Student: The surface this nanobody covers is mostly helical, formed by stretches near both ends of the target chain, a DUF86 domain-containing protein from Alphaproteobacteria.

The target sequence is: MPPEKDERAALVDMLEFVHEIRSFVQGRSRQDLDTDRALLRALERMLELVGECARRVSEGTRRAYPSIPWRAMIGMRNIIAHEYGRVDLDLVWRTAQREMPPVAEALELVVASLTPPQ

The starting binder is: AVQLQASGGGFVQPGGSLRLSCAASGFDISYYIMGWFRQAPGKEREFVSSIGAYGTTTNYADSVKGRFTISRDNSKNTVYLQMNSLRAEDTATYYCAKLTGYSGGKFNYYWGQGTQVTVSS

Tutor: Every structure and every change in binding here is computed rather than measured. Each round compares one substitution in the binder with the parent sequence, meaning the best design so far.

Student: Estimate whether threonine in place of Tyr109 improves, impairs or maintains binding.

Tutor: It likely impairs binding severely, so tyrosine stays. This CDR3 residue has no consistent contact with the target, so contacts don't explain the loss. Its ring may support the loop's shape.

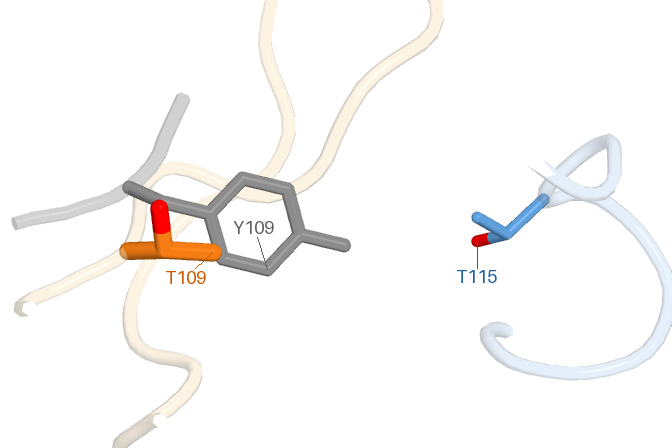
Threonine in place of binder Tyr109, near target Thr115, with the old side chain gray, the new one orange and target residues blue. Only one of the repeated predictions is pictured each time, with dashes for its possible hydrogen bonds; the discussion ignores those that don't recur across predictions.

Student: Would you expect lysine in place of Tyr54 to destabilise the complex?

Tutor: Yes, the complex is likely destabilised, and the parent sequence stands. In CDR2, Tyr54 lies against target Arg22, Ala104, Glu105 and Glu108, and hydrogen-bonds to Arg22 and the backbone of Pro101. The lysine variant cannot be placed reliably. A positive charge might seem to suit the glutamates, but probably cannot replace the ring and its hydroxyl.

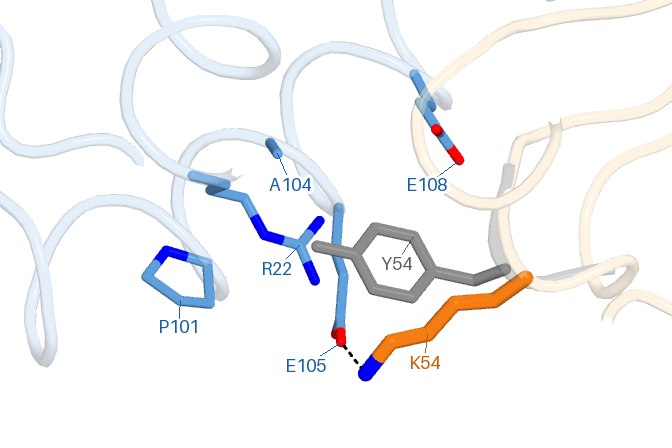
Lysine in place of binder Tyr54, with target Arg22, Pro101, Ala104, Glu105 and Glu108.

Student: With serine in place of Tyr31, would binding suffer?

Tutor: Yes, predicted binding suffers, so serine is dropped. Tyr31 in CDR1 rests on target His19, Arg22 and Ser23, hydrogen-bonding to Gln26 and, through its own backbone, to His19. Serine's position is uncertain, but it is presumably too small to cover that patch.

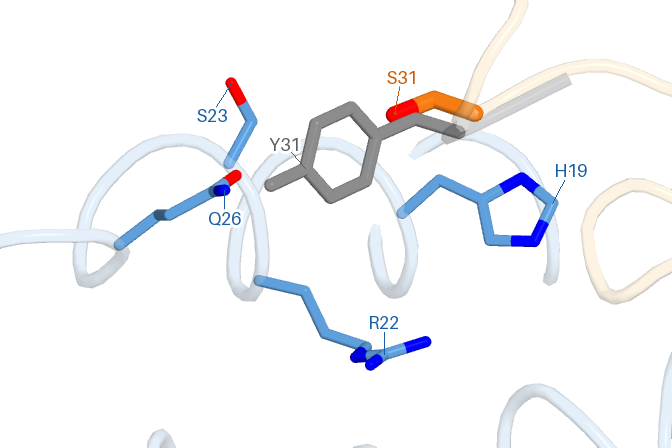
Serine in place of binder Tyr31, with target His19, Arg22, Ser23 and Gln26.

Student: Tell me whether tyrosine in place of Lys106 leaves binding better or worse.

Tutor: Far worse in the prediction, so lysine remains. Lys106 in CDR3 makes no lasting target contact, and the variant has no dependable placement, leaving the cause unclear.

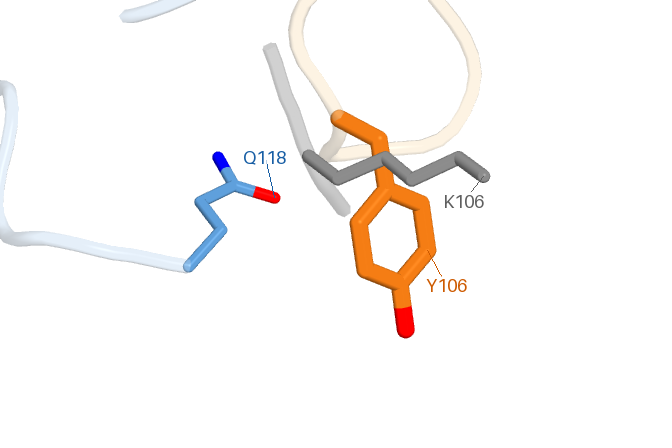
Tyrosine in place of binder Lys106, overlaid on the parent's pose near target Gln118.

Student: With asparagine in place of Phe107, would the binder lose grip?

Tutor: Yes, its modelled grip loosens greatly, and Phe107 stays. This CDR3 ring sits against target Val12, Val111, Leu114 and Thr115, a largely hydrophobic patch. Where asparagine would sit is unresolved, but a small polar amide is probably a poor match for that surface.

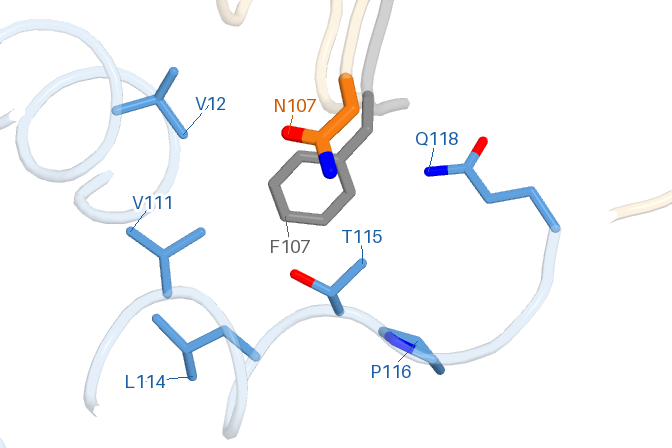
Asparagine in place of binder Phe107, overlaid on the parent's pose with target Val12, Val111, Leu114 and Thr115.

Student: What is your estimate for glutamate in place of Tyr54?

Tutor: It likely impairs binding and is not kept. No clear arrangement emerges. Glutamate could in principle pair with target Arg22, but target Glu105 and Glu108 might repel it. With either charge faring worse, the missing tyrosine is the simpler explanation.

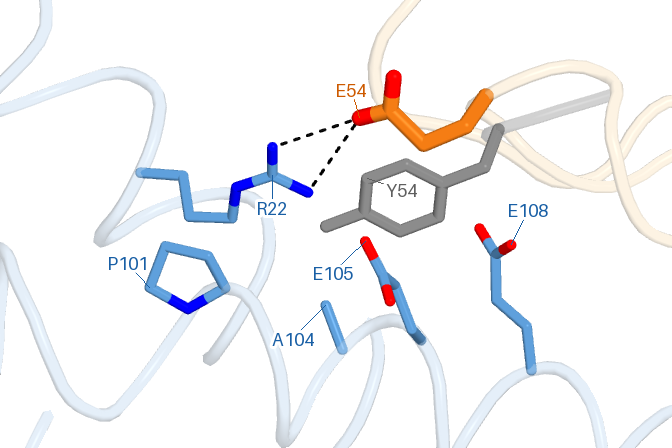
Glutamate in place of binder Tyr54, with target Arg22, Pro101, Ala104, Glu105 and Glu108.

Student: Would you expect glycine in place of Phe107 to destabilise the complex?

Tutor: Yes, it is likely destabilised a great deal, so the parent sequence holds. The variant's pose is uncertain, but glycine has no side chain to cover the target's valines and leucine, and may also make CDR3 more flexible.

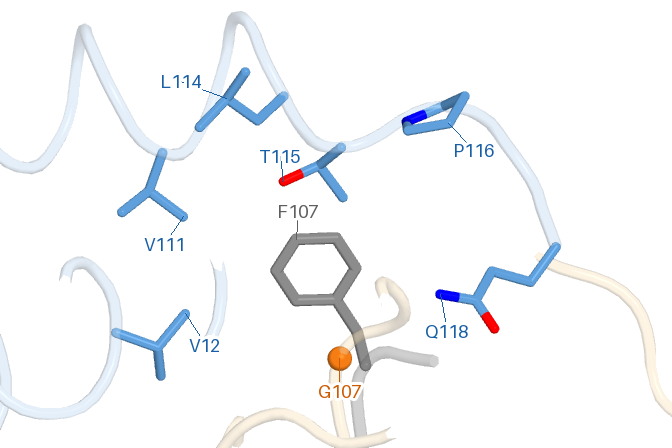
Glycine in place of binder Phe107, overlaid on the parent's pose with target Val12, Val111, Leu114 and Thr115.

Student: Would binding suffer with leucine in place of Tyr32?

Tutor: Yes, it is expected to suffer, and leucine is set aside. Tyr32 in CDR1 only grazes target Glu16 and His19, and the variant cannot be positioned with confidence. Such light contacts explain little, though branched leucine might fit the loop less well than a flat ring.

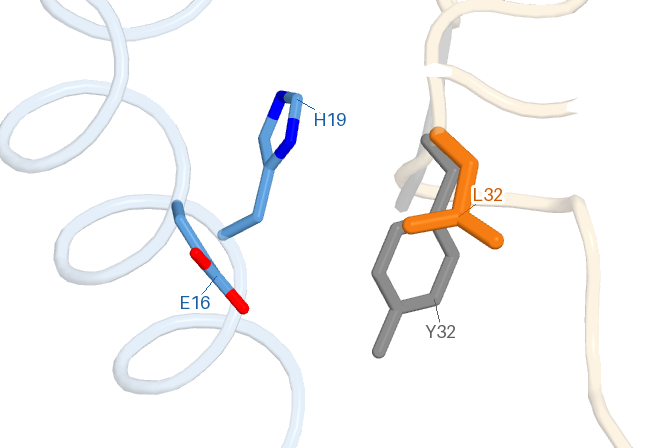
Leucine in place of binder Tyr32, with target Glu16 and His19.

Student: Is binding better or worse with phenylalanine in place of Tyr31?

Tutor: Better, as predicted by the computation, and Phe31 enters the parent sequence. The ring still lies on target His19, Arg22 and Ser23, and now rests against Gln26, while the hydrogen bonds to Gln26 and His19 disappear. Together with the serine result, this suggests that the ring matters here more than the hydroxyl.

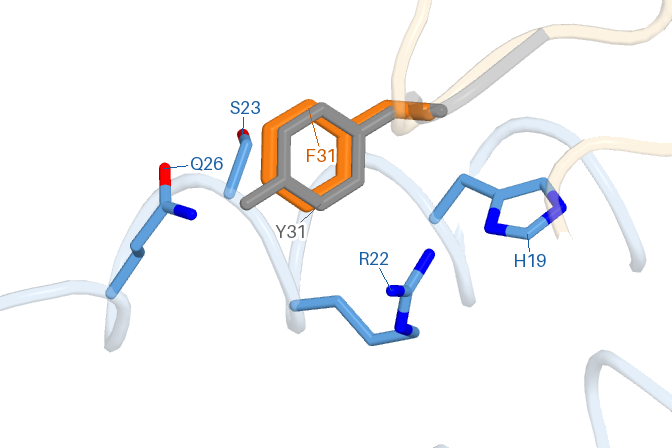
Phenylalanine in place of binder Tyr31, with target His19, Arg22, Ser23 and Gln26.

Student: Would arginine in place of Leu99 cost the binder grip?

Tutor: Yes, its predicted grip loosens sharply, so leucine stays. Leu99 in CDR3 only brushes target Val12 and Val111. Arginine's placement is unreliable, but a long, charged side chain is plausibly hard to accommodate beside those nonpolar residues.

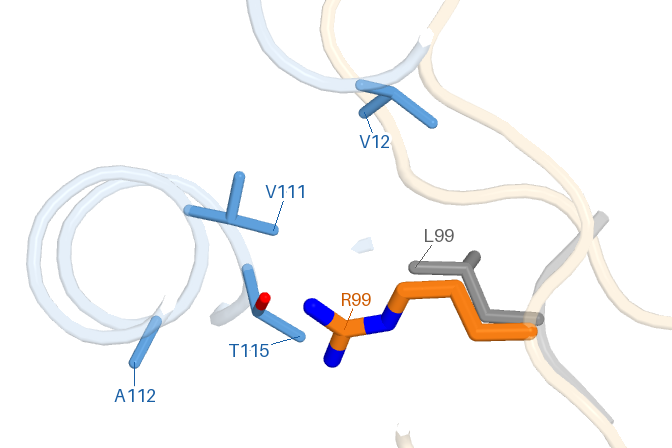
Arginine in place of binder Leu99, overlaid on the parent's pose with target Val12, Val111, Ala112 and Thr115.

Student: Estimate the effect of phenylalanine in place of Tyr102.

Tutor: It likely impairs binding greatly, and tyrosine is retained. Tyr102 in CDR3 leans on target Arg8, Ala9 and Val12, whereas the variant has no trustworthy pose. Only a hydroxyl is removed, and those contacts don't account for so large a loss.

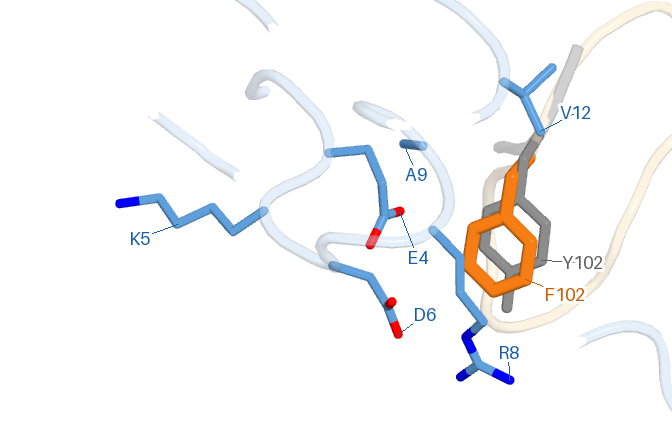
Phenylalanine in place of binder Tyr102, with target residues including Arg8, Ala9 and Val12.

Student: Would histidine in place of Tyr54 destabilise the complex?

Tutor: Yes, it is likely much less stable, so Tyr54 remains. In this parent sequence, tyrosine also touches target His19 and keeps its hydrogen bonds to Arg22 and the Pro101 backbone. Histidine's contacts are uncertain. It is aromatic but shorter, and may be unable to reach both partners.

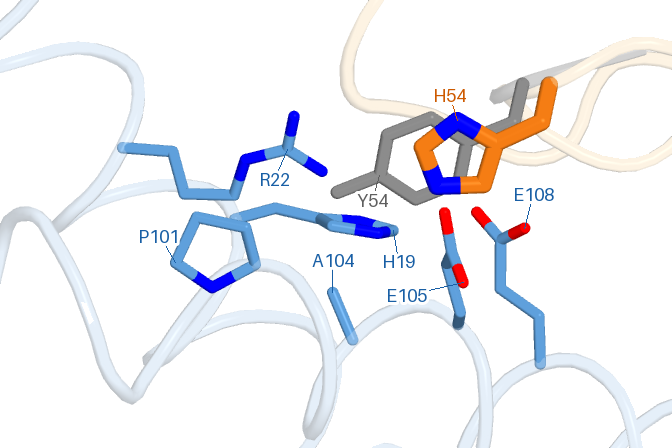
Histidine in place of binder Tyr54, with target His19, Arg22, Pro101, Ala104, Glu105 and Glu108.

Student: With histidine in place of Tyr32, would binding suffer?

Tutor: No, predicted binding actually improves, and His32 is carried forward with Phe31. Neither the old nor the new side chain holds a target contact in this background, so any benefit is probably indirect, perhaps through the shape of CDR1.

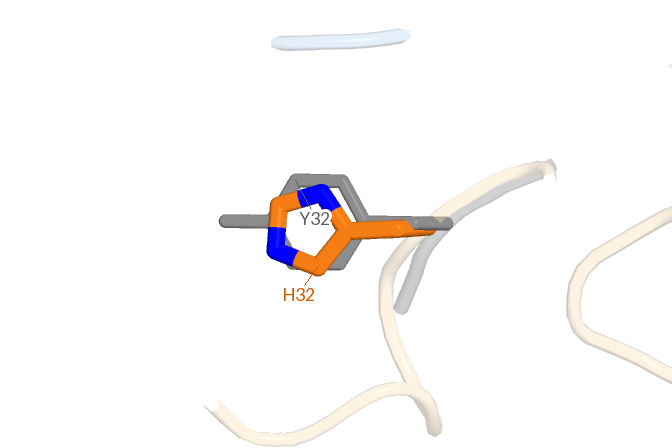
Histidine in place of binder Tyr32, with no target residue close enough to be drawn.

Student: Tell me whether serine in place of Ala53 leaves binding better or worse.

Tutor: Far better in the prediction, and Ser53 joins the parent sequence. Ala53 in CDR2 hydrogen-bonds to target Glu108 through its backbone. Serine keeps that bond and adds side-chain bonds to target Arg22 and Glu108. A hydroxyl can both accept and donate, which probably suits this oppositely charged pair.

Elsewhere, the backbones of binder Ser30 and Phe31 gain hydrogen bonds to target Arg22 and His19 respectively, and binder Ile33 meets target Val111. Binder Tyr54 loses its packing against target His19 and Ala104, and binder Tyr102 loses a hydrogen bond to target Arg8.

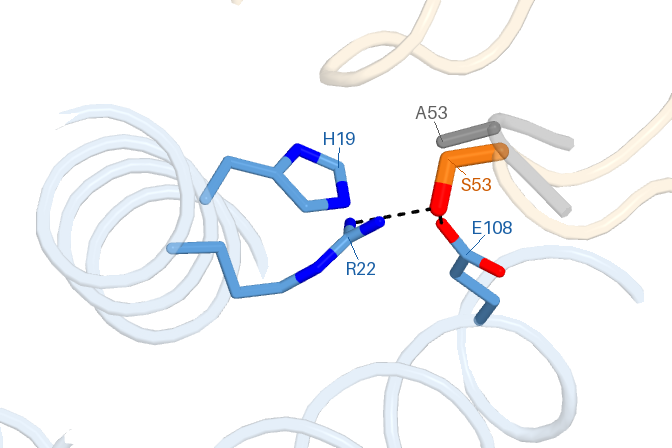
Serine in place of binder Ala53, with target His19, Arg22 and Glu108.

Student: With proline in place of Phe107, would the binder lose grip?

Tutor: Yes, its computed grip loosens, so phenylalanine stays. The ring here covers target Val12, Val111, Leu114, Thr115 and Pro116, while proline keeps no regular contact. Binder Tyr102 now reaches target Leu114, apparently without making up the difference.

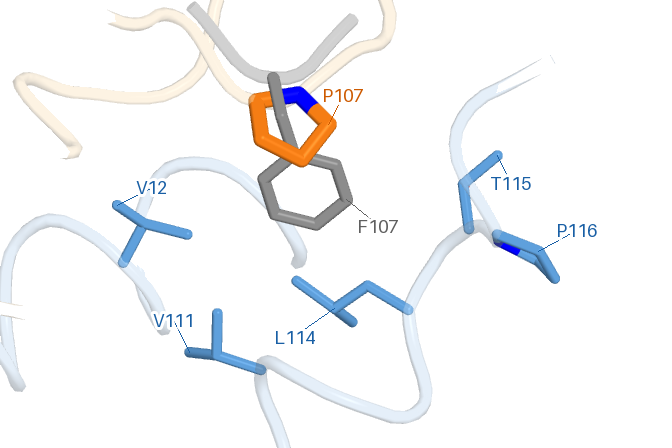
Proline in place of binder Phe107, with target Val12, Val111, Leu114, Thr115 and Pro116.

Student: Estimate how phenylalanine in place of Tyr102 affects this parent sequence.

Tutor: It likely maintains binding, and the parent sequence keeps tyrosine. Both rings lie against target Arg8, Ala9 and Val12, with phenylalanine trading Lys5 for Asp6. Binder Phe107 also loses touch with target Pro116. The same substitution is very costly in the predictions before His32 and Ser53 arrive, so a better-anchored interface may tolerate more, though neither residue can be singled out as the reason.

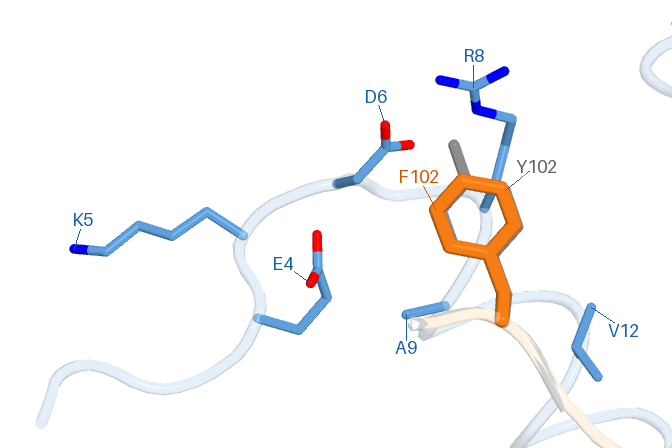
Phenylalanine in place of binder Tyr102, with target Lys5, Asp6, Arg8, Ala9 and Val12.

Student: Would you expect glycine in place of Ser53 to destabilise the complex?

Tutor: Yes, it is likely destabilised severely, so serine stays. Glycine preserves the backbone bond to target Glu108 but loses the side-chain bonds to Arg22 and Glu108. Binder Ser30 also loses its bond to target Arg22, and binder Tyr102 and Phe107 part from target Val12 and Val111 respectively, although binder Phe31 gains packing against target His19. The serine hydroxyl seems to help seat the wider interface.

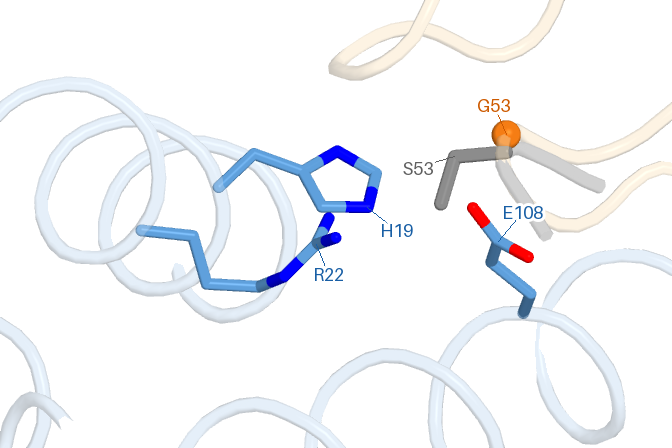
Glycine in place of binder Ser53, with target His19, Arg22 and Glu108.

Student: Which design ranks best overall?

Tutor: The one carrying Phe31, His32 and Ser53, which has a confidently modelled interface and is predicted to bind far better than the start.

Its sequence is: AVQLQASGGGFVQPGGSLRLSCAASGFDISFHIMGWFRQAPGKEREFVSSIGSYGTTTNYADSVKGRFTISRDNSKNTVYLQMNSLRAEDTATYYCAKLTGYSGGKFNYYWGQGTQVTVSS

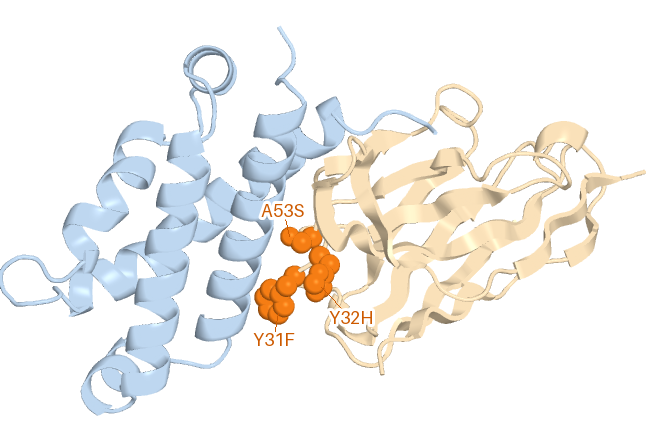
The whole final complex, with the target pale blue, the binder pale orange and side chains that differ from the start as orange spheres.

Student: What does this target want from a binder?

Tutor: The predictions favor a small hydroxyl side chain at binder position 53, bridging target Arg22 and Glu108. Around that same arginine, they favor tyrosine at binder position 54, for both packing and hydrogen bonding, and phenylalanine at 31. Binder Phe107 suits the hydrophobic patch around target Val12, Val111 and Leu114. An aromatic ring at binder position 102 covers target Arg8, Ala9 and Val12, with tyrosine the safer choice across backgrounds.

They also favor binder His32, Leu99, Lys106 and Tyr109, so little direct contact does not make a position free to change. They disfavor glycine at 53, charged residues or histidine at 54, arginine at 99, and giving up the ring at 31, 32, 107 or 109.